# An antibody against the helices and strands of a PqqD family protein

The surface this antibody covers on its target, a PqqD family protein from Thermomonas sp., has two parts. One is helical, with hydrophobic side chains among charged ones, and the other is a set of strands bearing methionines and a tyrosine.

Target sequence: MEHRRLRRSPDALATQVDGDIMMLVLSTGMYHSLSGVAARIWEVLETPSTLDEISARIAEEYGVSLEQCRMDTQAFLADLSRAGLVDDFA

Starting antibody Fv: VH: QVQLVQSGAEVKKPGASVKVSCKASGYFFLMYDSHWVRQAPGQGLEWMGRINTDSGNTKYAPRLQDRVTMTRDTSTSTVYMELSSLRSEDTAVYYCASGLLLSLYWGQGTTVTVSS VL: DVVMTQSPLSLPVTLGQPASISCKSSQSLLNSKGGNLLNWFQQRPGQSPRRLIYQISYRSPGVPDRFSGSGSGTDFTLKISRVEAEDVGVYYCLQDSRSSLLFGQGTRLEIK

Co-folded model of the target and the binder:
Amino acid sequence: MEHRRLRRSPDALATQVDGDIMMLVLSTGMYHSLSGVAARIWEVLETPSTLDEISARIAEEYGVSLEQCRMDTQAFLADLSRAGLVDDFA
Amino acid sequence: QVQLVQSGAEVKKPGASVKVSCKASGYFFLMYDSHWVRQAPGQGLEWMGRINTDSGNTKYAPRLQDRVTMTRDTSTSTVYMELSSLRSEDTAVYYCASGLLLSLYWGQGTTVTVSS
Amino acid sequence: DVVMTQSPLSLPVTLGQPASISCKSSQSLLNSKGGNLLNWFQQRPGQSPRRLIYQISYRSPGVPDRFSGSGSGTDFTLKISRVEAEDVGVYYCLQDSRSSLLFGQGTRLEIK
Repeated sequence: MEHRRLRRSPDALATQVDGDIMMLVLSTGMYHSLSGVAARIWEVLETPSTLDEISARIAEEYGVSLEQCRMDTQAFLADLSRAGLVDDFA
Repeated sequence: QVQLVQSGAEVKKPGASVKVSCKASGYFFLMYDSHWVRQAPGQGLEWMGRINTDSGNTKYAPRLQDRVTMTRDTSTSTVYMELSSLRSEDTAVYYCASGLLLSLYWGQGTTVTVSS
Repeated sequence: DVVMTQSPLSLPVTLGQPASISCKSSQSLLNSKGGNLLNWFQQRPGQSPRRLIYQISYRSPGVPDRFSGSGSGTDFTLKISRVEAEDVGVYYCLQDSRSSLLFGQGTRLEIK
């Protein structure tokens, strides 16, 4: 994870609904919703990014500990991958 | 270690208000929305509402929207739920829960007893 | 009002045997474009609830693979392939409609 460059999956469609990001995974028909910091991480992933790149950006923007932010971002990115919302950038 | 630690048990009279706190630790507080869920004795779970910990925006259960207020303090990583105009039917265990996509963590629960 | 109905409400099961819990939603109009976002929760005696299944069929981290979820539309099922003593508790379905969360009334699983 930490050296892998991740991208938004082409199988995921996203749109804004009432200030949240609503997403649909086409192959599974599953919906997901992101808000707050989670939505911001999705925005950063408009450009394929590594865990370290995402964490540094988020920690700076929110003024929080980089170490804690990295751990939580890693857990969140793993969840996005399990949900089919992100995959490896080849 | 993700932890959600709630304030202690409360005994209140009808017509009073109660404010329950839920302190988060071991994770990035702003990453996850927070929920409040209650459980009356011998009853099932009832969702009360949600707060976005980053923006402070809330959505409340329609049955409770006139009486419930949820707030957060980002500097202490704490979420609050205040329920006003208490009735005996509000006697319950109140849980905070934090989670977003795939993860959900629960507090230990706070017993609120409303009796005259 | 929207109702999530579970059956059975009481489920005595012999250790090692399968168990099945049904959850039905009265609100067929929820999320007509993408189906229902259904979760299953377990509450062991004296403990806080925990999520077992999210989005109909996905197991939460740390949940044994003997738990599985299925369903679509308004009909959903939680299955336990082989019941163990630690599975005693109350099981709730939860439907996320974005405007509110709707819990079923619970199914009490007991070892007979």

Structures and binding outcomes here are all computed, with nothing measured. Numbering runs sequentially along each chain, without an antibody numbering scheme. Residues marked heavy or light are the antibody's, and all others are the target's. Each variant is made from, and compared with, the best design so far.

## The edge of the strands and the Asp79 helix

The first variant combines heavy D54H, light L37G and light Q55R, and is a poorer predicted binder. Beforehand, heavy Asp54 rests against Gly36, light Leu37 grazes Tyr31, and light Gln55 lies on Met30 while hydrogen bonding to His32. Afterward the antibody cannot be placed reliably. A long, charged arginine may be a poor stand-in for that glutamine, but any of the replacements could be responsible.

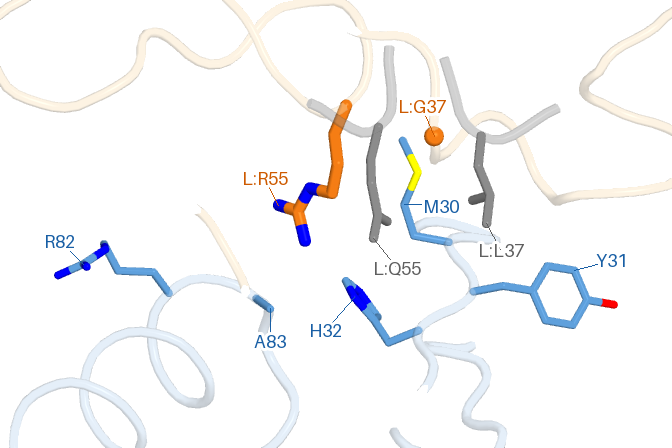
Light Q55R and L37G near Met30, Tyr31 and His32, with old side chains in gray, new ones in orange and target residues in blue. In every panel, a dashed line is a polar contact in that particular model; the discussion ignores those that don't recur across predictions.

Heavy L102R, in CDR-H3, is predicted to weaken binding sharply. The leucine lies against Asp79 and Arg82 on a target helix, and with arginine no dependable pose emerges. Although arginine could in principle pair with Asp79, it also brings positive charge toward Arg82. The site seems to suit an uncharged side chain that covers the nonpolar stems of both.

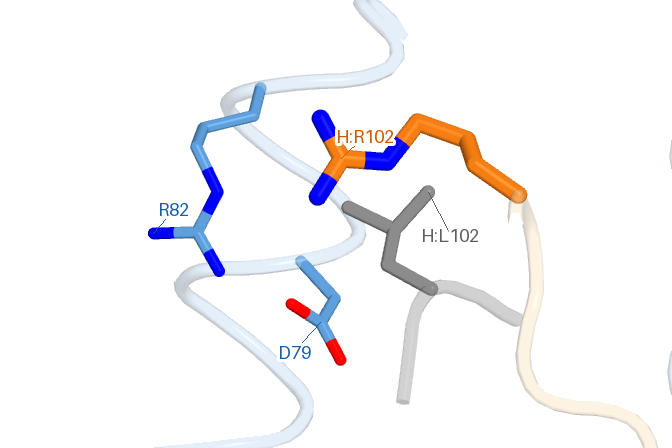
Heavy L102R beside Asp79 and Arg82.

## The light chain's CDR-L2 and CDR-L1

Light Y58T is computed to be favorable, and the variant becomes the best design so far. Neither the CDR-L2 tyrosine nor the smaller threonine holds a steady contact with the target, and elsewhere the backbone of heavy Gly26 loses its hydrogen bond to Gln68. The contacts do not explain this gain.

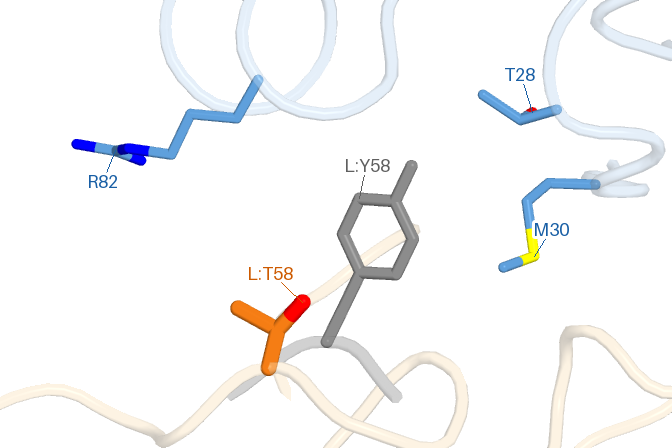
Light Y58T with Thr28, Met30 and Arg82.

Pairing light G34I with light N36V in CDR-L1 gives a much poorer predicted binder. Light Gly34 has no lasting contact, whereas light Asn36 sits against Met30 and Tyr31 and hydrogen bonds to the Tyr31 backbone. The variant's pose is uncertain. Valine's side chain cannot make that bond, and a branched isoleucine may restrict a loop that glycine leaves flexible.

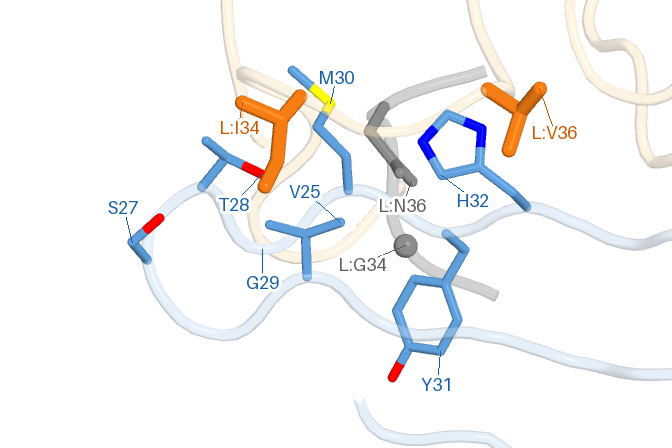
Light N36V and G34I near Met30, Tyr31 and His32, with the variant laid onto the earlier pose.

## The heavy chain along the helices

Heavy S103D with light I56D is computed to be strongly unfavorable. Heavy Ser103 hydrogen bonds to Asp79, but an aspartate there only brushes it. Light position 56 gives up a faint touch on Met30, and heavy Leu101 loses contact with Phe76. Repulsion between the neighboring carboxylates is a plausible cause, though the light chain replacement may contribute.

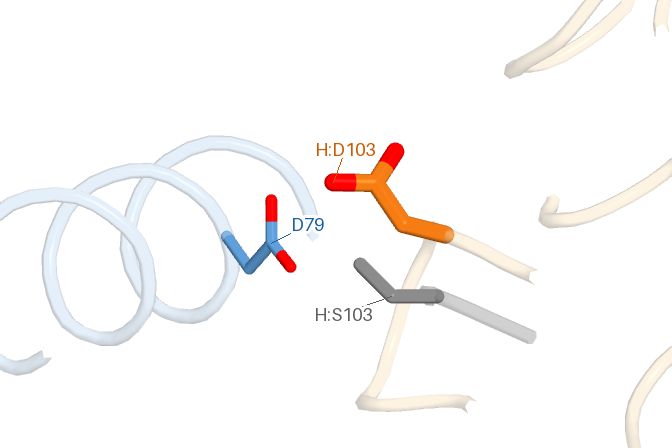
Heavy S103D next to Asp79.

Binding is also predicted to weaken greatly with heavy F28N and heavy S103N. In CDR-H1, heavy Phe28 nestles among Val37, Ile58, Tyr62, Val64, Cys69 and Asp72, with a backbone hydrogen bond to Asp72. A small, polar asparagine is a poor chemical match for this mostly hydrophobic patch. The serine that bonds to Asp79 is replaced too, and with no trustworthy pose the two effects cannot be separated.

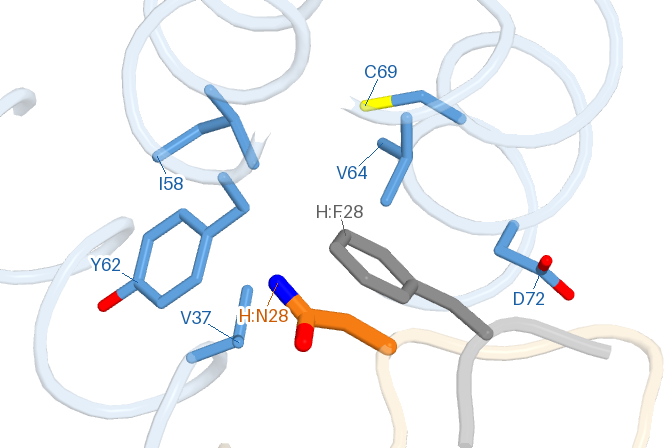
Heavy F28N near Val37, Ile58, Tyr62 and Asp72, with the variant laid onto the earlier pose.

## Around Tyr31 and Ser35

Light K33F, in CDR-L1, is computed to be unfavorable. The lysine has no steady partner, while the phenylalanine reaches Leu24 and Tyr31 on the strands, and light Tyr54 gains a hydrogen bond to Arg82. These additions look helpful and leave the decline unexplained: more contact need not mean better predicted binding.

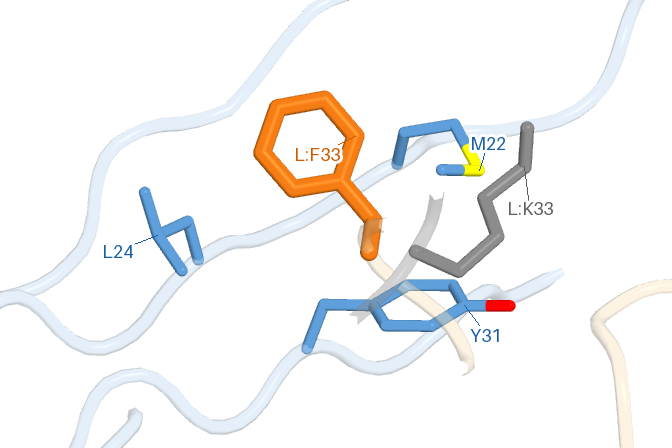
Light K33F with Met22, Leu24 and Tyr31.

The variant carrying heavy D33N and heavy L100Y is a far poorer predicted binder. Heavy Asp33 hydrogen bonds to Ser35 and heavy Leu100 leans on Phe76, but after the change the model settles on no clear arrangement. Neutral asparagine may be a weaker acceptor for the serine hydroxyl, or tyrosine may be too bulky beside Phe76.

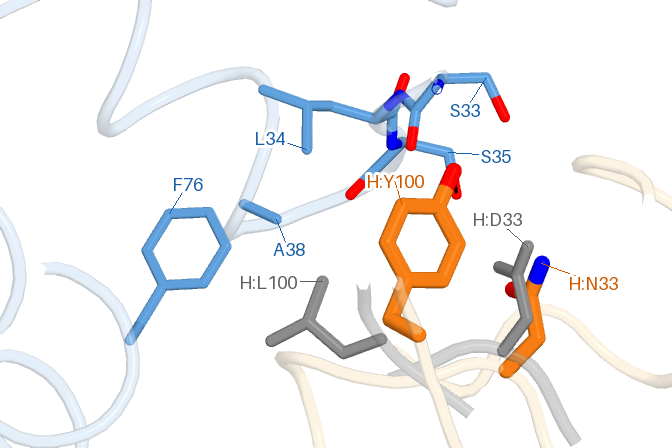
Heavy L100Y and D33N near Ser35, Ala38 and Phe76.

Together, light N36L and light R98D are predicted to weaken binding severely, leaving the pose unresolved. Like valine, leucine lacks the amide with which light Asn36 can bond to the Tyr31 backbone. In CDR-L3, light Arg98 lies against Met22 and Ser33, and aspartate would put a short, negative side chain in the vicinity of Asp20. Either change could account for the loss.

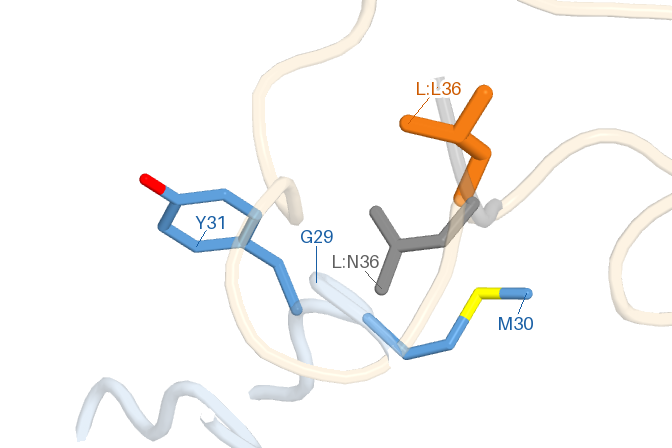
Light N36L beside Gly29, Met30 and Tyr31, with the variant laid onto the earlier pose.

## The rim and the center of the interface

Heavy Y27T leaves predicted binding about the same and is not kept. Tyrosine and threonine both just skim Gln68 and Asp72, which suggests that the ring does little here. Nearby, heavy Gly26 regains its bond to Gln68, heavy Met31 meets Thr73 and heavy Tyr32 hydrogen bonds to Asp72, all without a clear benefit.

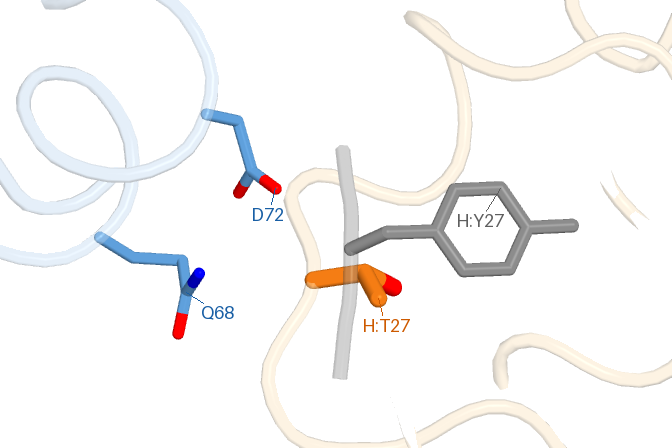
Heavy Y27T beside Gln68 and Asp72.

Heavy D33E, light Y54W and light R98Y together are computed to be roughly neutral, so the best design so far stands. The glutamate keeps both the charge and the hydrogen bond to Ser35. Tryptophan, at a framework position, turns a glancing touch on Arg82 into fuller contact, and light Tyr98 adds Val17 and Asp20 to the arginine's partners, Met22 and Ser33. The set appears tolerated, although gains and losses could be canceling.

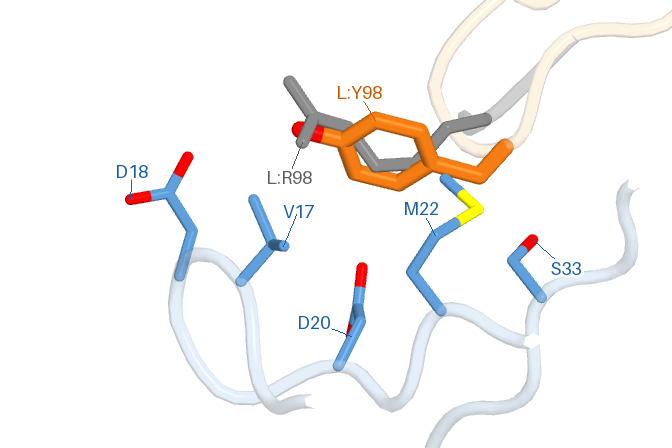
Light R98Y with Val17, Asp20, Met22 and Ser33.

On its own, heavy S103L makes a much poorer predicted binder. Leucine has no hydroxyl to offer Asp79, and the complex can no longer be modelled with confidence. Considering the aspartate and asparagine variants as well, this position probably needs a small hydrogen bond donor in this pose.

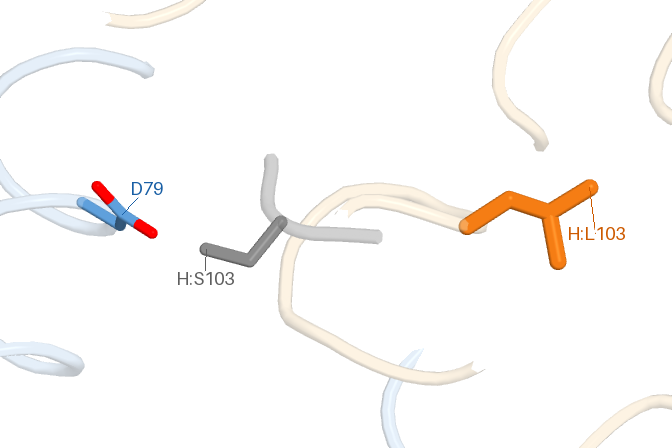
Heavy S103L near Asp79, with the variant laid onto the earlier pose.

## CDR-H1 and CDR-L1 across both surfaces

The combination of heavy M31A, light N31D and light K33F is predicted to strengthen binding greatly, and all three are carried forward. Heavy Met31 contacts Val37, Ala38, Asp72 and Phe76, of which alanine keeps only Phe76. Light Asp31 just reaches Tyr31, where asparagine had no steady contact, and light Phe33 now spreads over Thr15, Met22, Met23 and Tyr31.

The pose shifts as well. Heavy Phe28 leaves Ile58 and Val64, loses its backbone bond to Asp72, and gains Ile41, Thr73 and Phe76. Perhaps removing the methionine's bulk lets both phenylalanines settle differently. Since light K33F alone is computed to be unfavorable, the credit belongs to the combination.

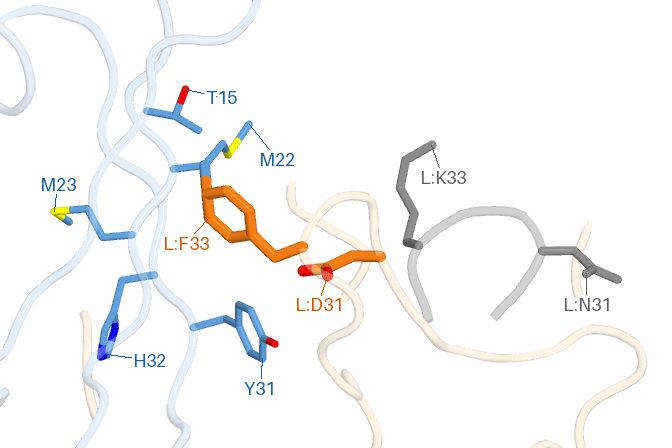
Light K33F and N31D near Thr15, Met22, Met23 and Tyr31, with the old binder laid onto the new pose.

Heavy F28S, heavy L102D and light R98Y are computed to be highly unfavorable as a set, and yield no reliable pose. Serine removes the ring that lies on Val37, Ile41, Asp72, Thr73 and Phe76. Aspartate puts charge where heavy Leu102 covers Met30, Arg82 and Ala83. Light R98Y, at the position facing Met22 and Ser33, appeared in a neutral variant earlier, so suspicion falls mainly on the heavy chain replacements.

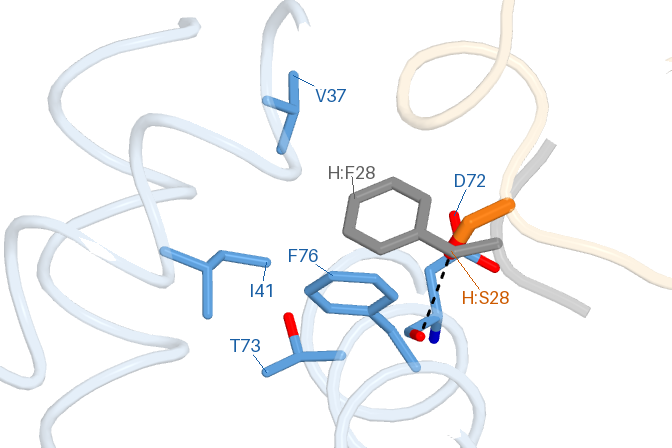
Heavy F28S among Val37, Ile41, Asp72, Thr73 and Phe76.

## CDR-H2 and CDR-H3

With heavy N52R and heavy L104F, the antibody is a better predicted binder, and both replacements stay. Heavy Asn52 only grazes Ser35, whereas the longer, positive arginine forms a salt bridge with Asp20. Heavy position 104 has no steady contact before or after. Heavy Leu30, Ala31 and Leu101 pick up Val37, Ala38 and Leu85 respectively, while heavy Tyr32 loses a hydrogen bond to Asp79. The salt bridge is an appealing explanation, but neither replacement is tested alone.

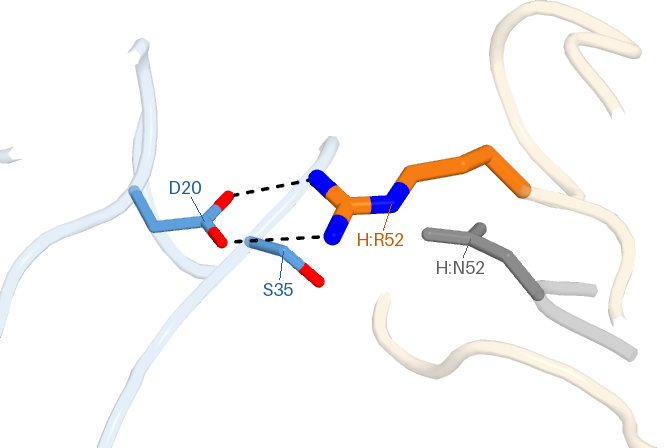
Heavy N52R with Asp20 and Ser35.

## What this target wants

This last variant is the best overall, a far better predicted binder than the start, with a confidently modelled interface. It carries heavy M31A, N52R and L104F, and light N31D, K33F and Y58T.

Final antibody Fv: VH: QVQLVQSGAEVKKPGASVKVSCKASGYFFLAYDSHWVRQAPGQGLEWMGRIRTDSGNTKYAPRLQDRVTMTRDTSTSTVYMELSSLRSEDTAVYYCASGLLLSFYWGQGTTVTVSS VL: DVVMTQSPLSLPVTLGQPASISCKSSQSLLDSFGGNLLNWFQQRPGQSPRRLIYQISTRSPGVPDRFSGSGSGTDFTLKISRVEAEDVGVYYCLQDSRSSLLFGQGTRLEIK

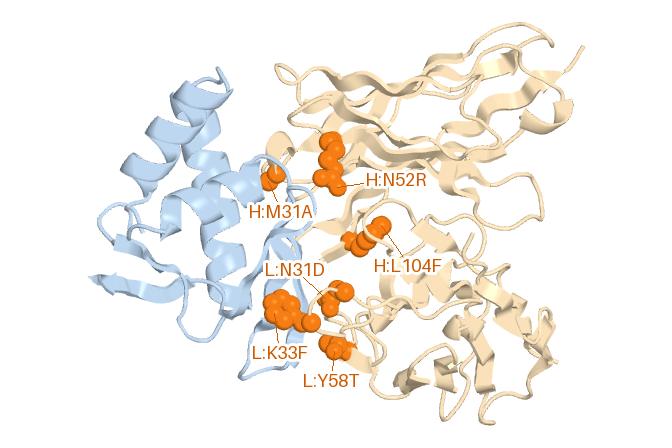
The final complex, with the target in pale blue, the antibody in pale orange and side chains that differ from the start as orange spheres.

On the helices, the predictions favor hydrophobic side chains: an aromatic ring at heavy 28 against Val37, Ile41 and Phe76, and leucines at heavy 101 and 102 around Asp79 and Ala83. On the strands, they favor phenylalanine at light 33 over Met22, Met23 and Tyr31, though only as tested alongside heavy Ala31 and light Asp31. Positive charge appears to suit Asp20, which forms salt bridges with both heavy Arg52 and light Arg98 in the final model. Threonine at light 58, which ends up against Met30, is favored over tyrosine.

The predictions argue against arginine at heavy 102 and leucine in place of heavy Ser103. With less certainty, because these changes come in groups, they also discourage small polar residues at heavy 28, aspartate at heavy 102, aspartate or asparagine at heavy 103, and aliphatic replacements for light Asn36.